# Reviewing a nanobody against a cyanobacterial DUF6972 protein

The starting design is a 114-residue nanobody that sits on a helix and nearby loops of a DUF6972 domain-containing protein from Cyanophyceae. All structures and outcomes here are computed, and no binding was measured.

Target: MSLENLARNDQRYIDRHLRGTQQMQRELSRTGSADVFVDEAMLRWVEQKLLQNVIFTGRVRGADQYGYLFNDVIGYRIDLKGSEIPLCYGELKIKDGRYHAIPRTKASY

Starting nanobody: DVQLQESGGGLVQAGGSLRLSCAASGSLDSFFSKGWWRQAPGKEREFVARIFNDGTTYLADSVKGRFTISIDSAENTLALQMNRLKPEDTAVYYCFASSGKQYWGQGTQVTVSS

Predicted complex (target, then binder):
Amino acid sequence: MSLENLARNDQRYIDRHLRGTQQMQRELSRTGSADVFVDEAMLRWVEQKLLQNVIFTGRVRGADQYGYLFNDVIGYRIDLKGSEIPLCYGELKIKDGRYHAIPRTKASY
Amino acid sequence: DVQLQESGGGLVQAGGSLRLSCAASGSLDSFFSKGWWRQAPGKEREFVARIFNDGTTYLADSVKGRFTISIDSAENTLALQMNRLKPEDTAVYYCFASSGKQYWGQGTQVTVSS
Repeated sequence: MSLENLARNDQRYIDRHLRGTQQMQRELSRTGSADVFVDEAMLRWVEQKLLQNVIFTGRVRGADQYGYLFNDVIGYRIDLKGSEIPLCYGELKIKDGRYHAIPRTKASY
Repeated sequence: DVQLQESGGGLVQAGGSLRLSCAASGSLDSFFSKGWWRQAPGKEREFVARIFNDGTTYLADSVKGRFTISIDSAENTLALQMNRLKPEDTAVYYCFASSGKQYWGQGTQVTVSS
């Protein structure tokens, strides 16, 4: 995997993690929940911190460098009933040379 | 229990400037991030700006190049410098601070006349 050639994912994948977007609503309806950042600034900040960590470590290993437990609430999981659970774990998803950040409760891998 | 209080709102002509301030009862430097949101009548609350404890700032696209967010640690205040104001900037502006829990001010009205 070439870390220097990573590009940000299409806006639709980013928008599903922002409150109030059509992509977020579609995800909520399809799966029963949506994971959103508290706002676009938090999304961009977490994204850059995770990307920098991946680049600076030079590689990805085990339970490692794709994610980080932040010392703040970075997002919420919203369910169909409108309940919200705070999320503090940020994870960089990389697929086909493209990346985007996702707020989570814990590592997905 | 941190209390946040905004000041500096008011009426200003388009093209003018205002500086909003947010005073906090606890140290702003202890929060992970701090910032400003706004809400215009009949609209959802909208992100304006956020500053993180590492000094990184982010501004909404609609205000980039016109607004600046900063912290005065000596005065323990968060500021929003608003230049080249437009009528669409008219809103109630809310200060917030976050560190596991989010704290919000009561809001200050900014009205930009054409």

Numbering runs sequentially along each chain. The binder's CDR2 covers the target helix around A41, M42 and W45, while its CDR1 and CDR3 meet at target D72. Framework residues W37 and F47 rest against target D39. Every round alters the binder, starting from the incumbent, the best design so far.

## Round 1: F to P at position 52, Y to M at 58, S to D at 98

Binder F52 packs against target A41, M42 and W45, binder Y58 against target A41, R44 and W45, and binder S98 hydrogen-bonds to target D72. The predicted outcome is a large loss of affinity. No reliable pose emerges. Losing two rings could explain it, as could placing an acid beside D72.

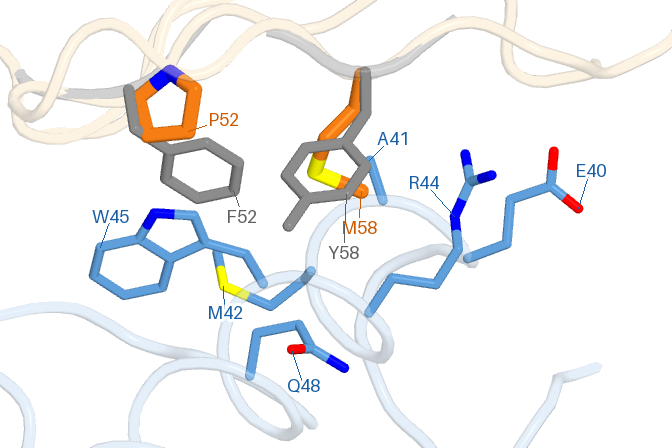
Y to M at 58 and F to P at 52, overlaid on the incumbent's pose near target A41, M42 and W45, with old side chains gray, new ones orange and target residues blue. Each close-up shows one of several predicted models, with close polar atoms joined by dashes; the text goes by what most predictions agree on, which may be fewer bonds.

## Round 2: S to I at position 98

This swap alone removes the serine hydroxyl that bonds to target D72. Think of it as roughly neutral for predicted binding. The isoleucine lies against target V38 and D72, and binder F32 gains contact with target I74. Packing perhaps offsets the lost bond. The incumbent stays.

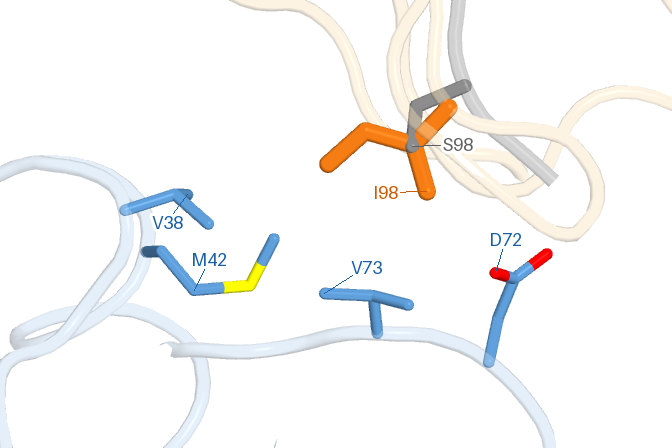
S to I at 98, with target V38 and D72.

## Round 3: F to L at position 52, T to L at 56, L to S at 59

Binder F52 and T56 both lean on target W45, while binder L59 has no lasting contact. As modeled, these swaps appear to impair binding severely. Placement becomes uncertain. Leucine may cover the helix less well than a flat ring, though any of the swaps could be responsible.

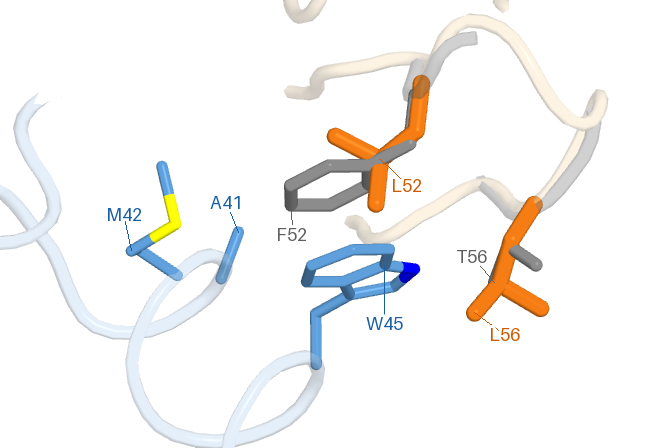
F to L at 52 and T to L at 56, overlaid on the incumbent's pose beside target M42 and W45.

## Round 4: Y to F at position 58, L to D at 59, G to K at 100

Binder Y58 lies along the target helix, L59 is off the interface, and G100's backbone bonds to target D72. The variant is expected to grip about as firmly as the incumbent. F58 keeps the tyrosine's packing partners, suggesting the hydroxyl is dispensable. D59 stays uninvolved, K100 trades the bond for contact with target N71, and binder W37 leaves target D39. Nothing carries forward.

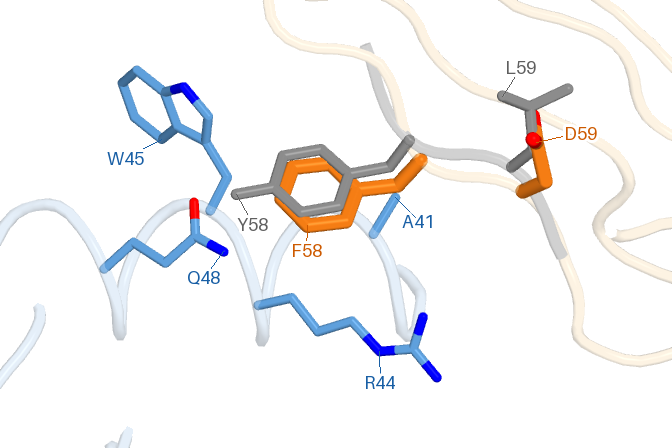
Y to F at 58 and L to D at 59, with target A41, R44 and W45.

## Round 5: F to Y at position 32, Y to P at 58, S to G at 98

Binder F32 touches target M42, W45 and D72, binder Y58 covers the helix, and binder S98 bonds to D72. Predicted affinity falls sharply. The model cannot settle on a pose. Proline both removes a ring and constrains the backbone, making it a plausible but unproven cause.

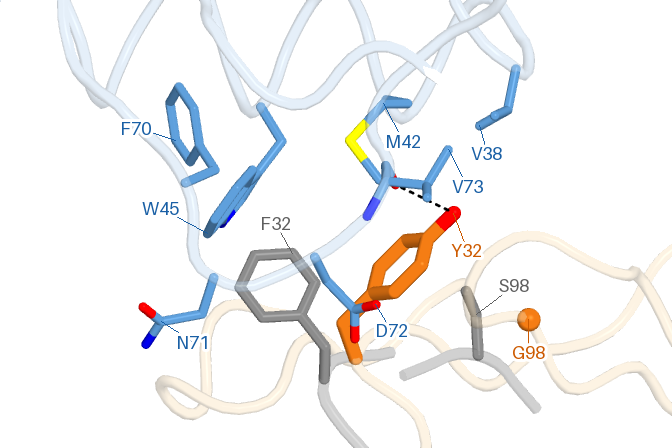
F to Y at 32 and S to G at 98, with target M42, W45 and D72.

## Round 6: D to F at position 54, S to Y at 98, Q to F at 102

Binder D54 hydrogen-bonds to target W45 and forms a salt bridge with target K49. In CDR3, S98 bonds to target D72 and Q102 grazes target V38 and Y76. Count this as a major downgrade to predicted binding. No trustworthy pose remains. Phenylalanine cannot make D54's polar bonds, and the added bulk may also crowd CDR3.

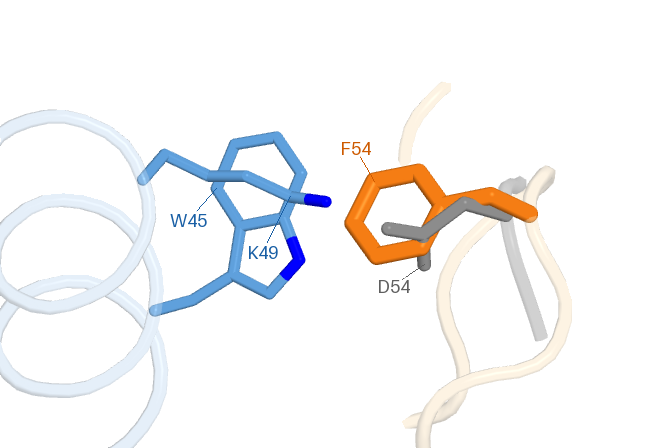
D to F at 54, overlaid on the incumbent's pose beside target W45 and K49.

## Round 7: R to K at position 50, F to M at 52, S to K at 99

Binder R50 forms a salt bridge with target D39 and, like neighboring F52, touches target A41. Binder S99 only brushes target D72. The modeled combination appears to weaken binding greatly, leaving no dependable pose. Lysine keeps the charge but may lack arginine's reach, and methionine removes a ring at the same time.

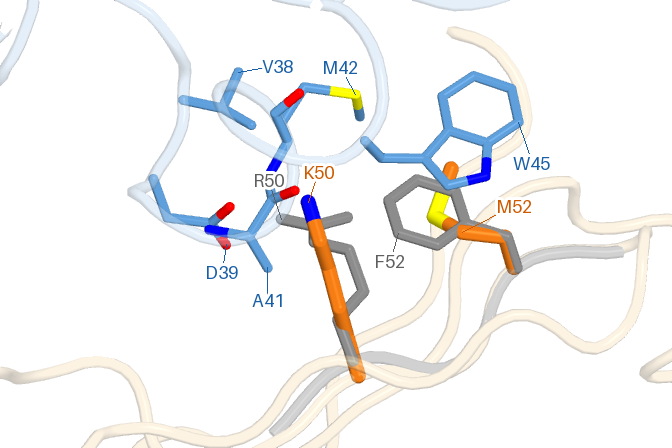
R to K at 50 and F to M at 52, overlaid on the incumbent's pose near target D39 and A41.

## Round 8: Y to V at position 58

The binder's tyrosine spans target A41, R44 and W45. Valine yields a binder predicted to grip far less firmly than the incumbent, with no convincing pose. Since phenylalanine keeps those contacts, this lone swap suggests the position needs a broad aromatic surface.

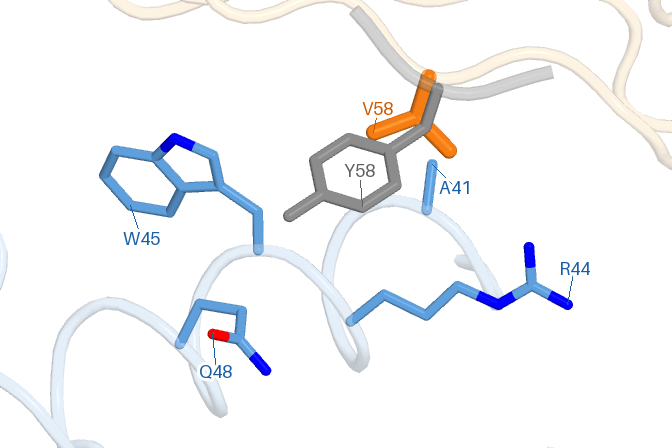
Y to V at 58, with target A41, R44 and W45.

## Round 9: S to M at position 33, R to L at 50, L to Y at 59

Binder S33 skims target M42 and D72, binder R50 pairs with target D39, and binder L59 has no steady partner. The prediction is a steep loss of affinity, and placement is unresolved. Leucine cannot balance D39's charge, which may be the main cost.

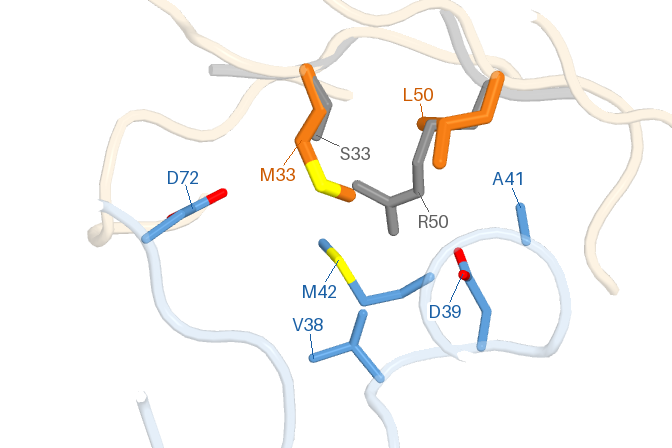
R to L at 50 and S to M at 33, overlaid on the incumbent's pose near target D39, M42 and D72.

## Round 10: G to R at position 100

The binder's glycine bonds to target D72 through its backbone. Think of this swap as an upgrade to predicted binding. R100 hydrogen-bonds to target N71 instead, and binder S99 gains a backbone-to-backbone bond with target V73. CDR3 may now align better with the target loop, something lysine does not achieve amid round 4's other swaps. This becomes the incumbent.

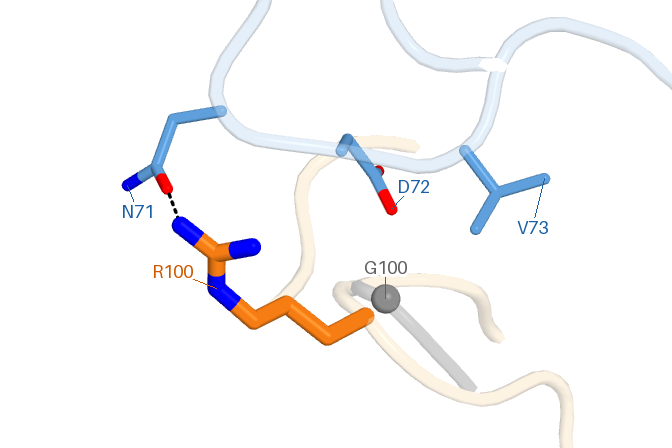
G to R at 100, with target N71, D72 and V73.

## Round 11: F to L at position 32, T to A at 57, Q to E at 102

In the incumbent, binder F32 touches target W45 and D72, binder T57 has no stable contact, and binder Q102 grazes target Y76. The modeled swaps appear to enhance binding, and all carry forward. L32 keeps both contacts and adds target M42, perhaps because a flexible side chain fits better. E102 meets target V38 and hydrogen-bonds to Y76, while A57 stays clear. Binder S98 also bonds to target V73's backbone. Credit cannot be divided among the swaps.

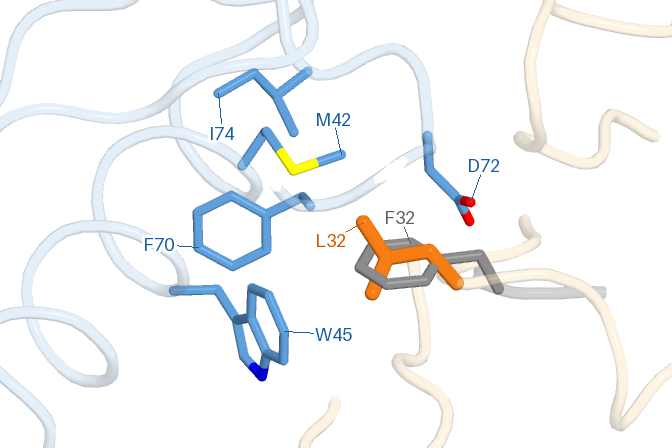
F to L at 32, with target M42, W45 and D72.

## Round 12: R to Q at position 50, F to V at 52, S to N at 99

Binder R50 pairs with target D39, binder F52 covers the helix, and binder S99's backbone bonds to target V73. The variant is expected to hold far more weakly than the incumbent. No credible pose appears, probably because a charge and a ring disappear together.

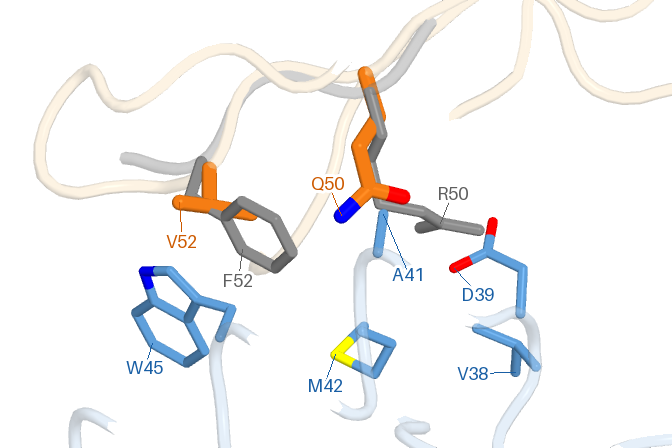
R to Q at 50 and F to V at 52, overlaid on the incumbent's pose near target D39, M42 and W45.

## Round 13: R to G at position 50

This removes the binder side chain that meets target D39 and A41. The predicted result is a large affinity loss, without a reliable pose. This swap isolates R50's importance, although lost charge, lost packing and a looser backbone could each contribute.

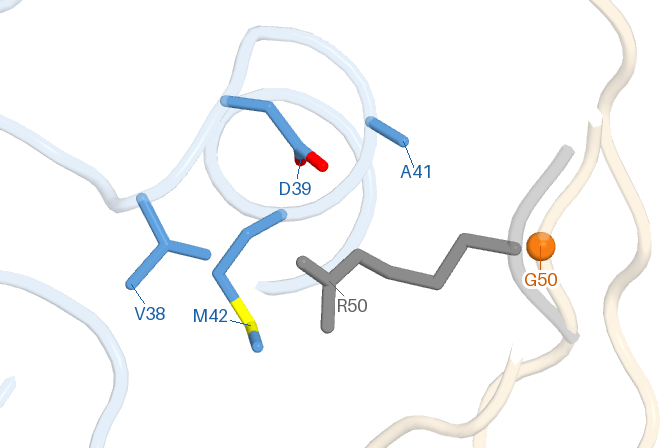
R to G at 50, overlaid on the incumbent's pose beside target D39 and A41.

## Round 14: L to I at position 32, F to Y at 52, Y to V at 58

All three original binder residues press on target W45, and L32 and F52 also share target M42. Consider this a severe downgrade to predicted binding. The pose is undetermined. Valine at 58 is already damaging alone, so little can be inferred about the other swaps.

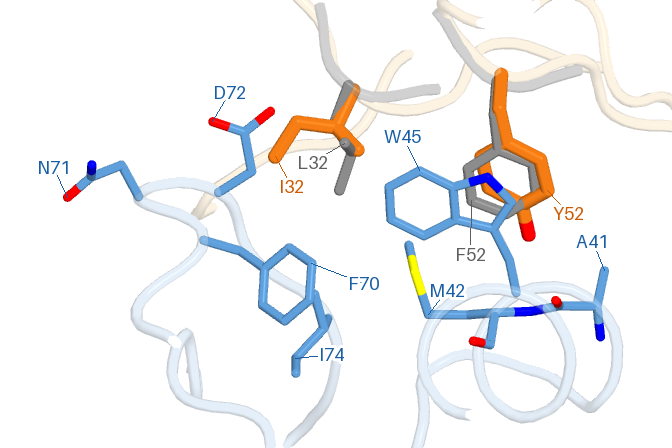
L to I at 32 and F to Y at 52, overlaid on the incumbent's pose near target M42 and W45.

## Round 15: F to Y at position 52, D to E at 54, T to V at 56

Binder F52, D54 and T56 surround target W45, with D54 also reaching target K49. Though conservative, the swaps appear in the model to impair binding heavily. No clear pose results. This patch may be too closely fitted for an extra hydroxyl or a longer acid.

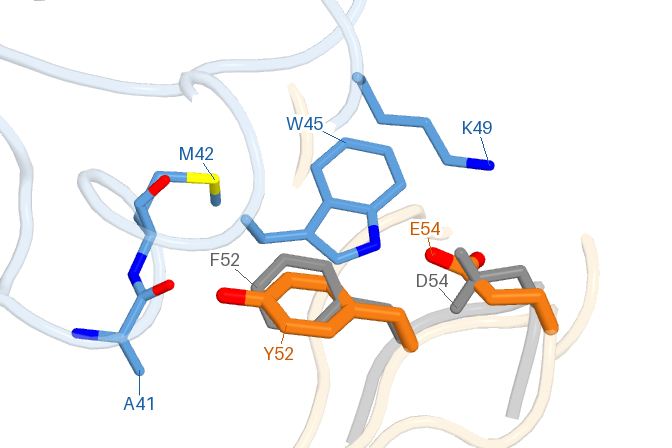
F to Y at 52 and D to E at 54, overlaid on the incumbent's pose beside target W45 and K49.

## Round 16: F to L at position 31, S to K at 99, R to S at 100

Binder F31 has no steady contact, binder S99's backbone bonds to target V73, and binder R100 bonds to target N71. The variant is predicted to grip more firmly than the incumbent, and replaces it. K99 preserves the backbone bond, L31 brushes target D72, and binder L32 gains target F70. S100 only skims target V73 and P86, and binder S98 loses its V73 bond. These contacts do not fully explain the gain, but suggest arginine at 100 is not essential.

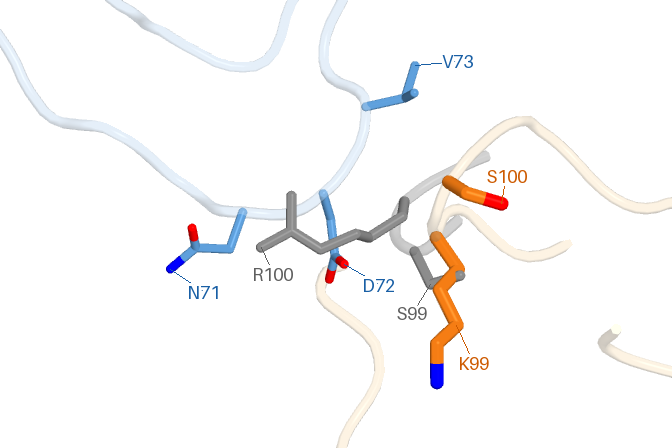
S to K at 99 and R to S at 100, with target N71, D72 and V73.

## The final design

The overall best carries L31, L32, A57, K99, S100 and E102. Its predicted binding is far better than the start's, with moderate confidence in the interface.

Final nanobody: DVQLQESGGGLVQAGGSLRLSCAASGSLDSLLSKGWWRQAPGKEREFVARIFNDGTAYLADSVKGRFTISIDSAENTLALQMNRLKPEDTAVYYCFASKSKEYWGQGTQVTVSS

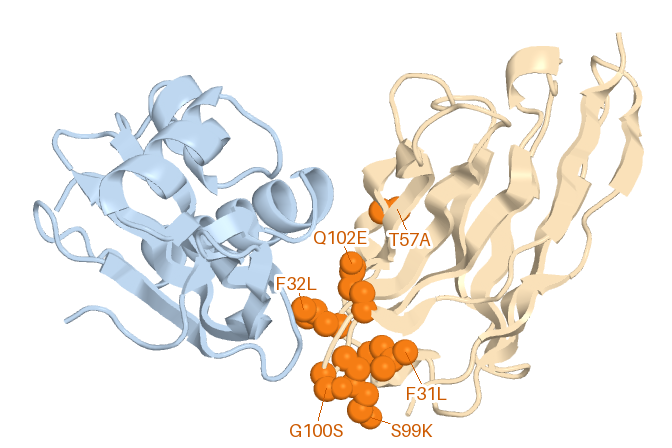
The final complex, with the target pale blue, the binder pale orange and side chains that differ from the start as orange spheres.

## What this target wants

The predictions favor preserving the binder face that covers the target helix: arginine at 50 against target D39, supported by binder F47, and an aromatic ring at 58 across target A41, R44 and W45. Single swaps support both 50 and 58. They also favor keeping binder F52 on target M42 and W45, T56 on W45, and D54 between W45 and K49, though these are only ever changed alongside other swaps.

The predicted gains come with changes in CDR1 and CDR3. The best design has leucine at 32 against target M42, W45, F70 and D72, backbone pairing between binder 99 and target V73, and glutamate at 102 beside target V38. Position 100 accepts long or short polar side chains. The predictions argue against stripping the charge at 50, shrinking the rings at 52 or 58, or assuming that conservative swaps around target W45 are safe.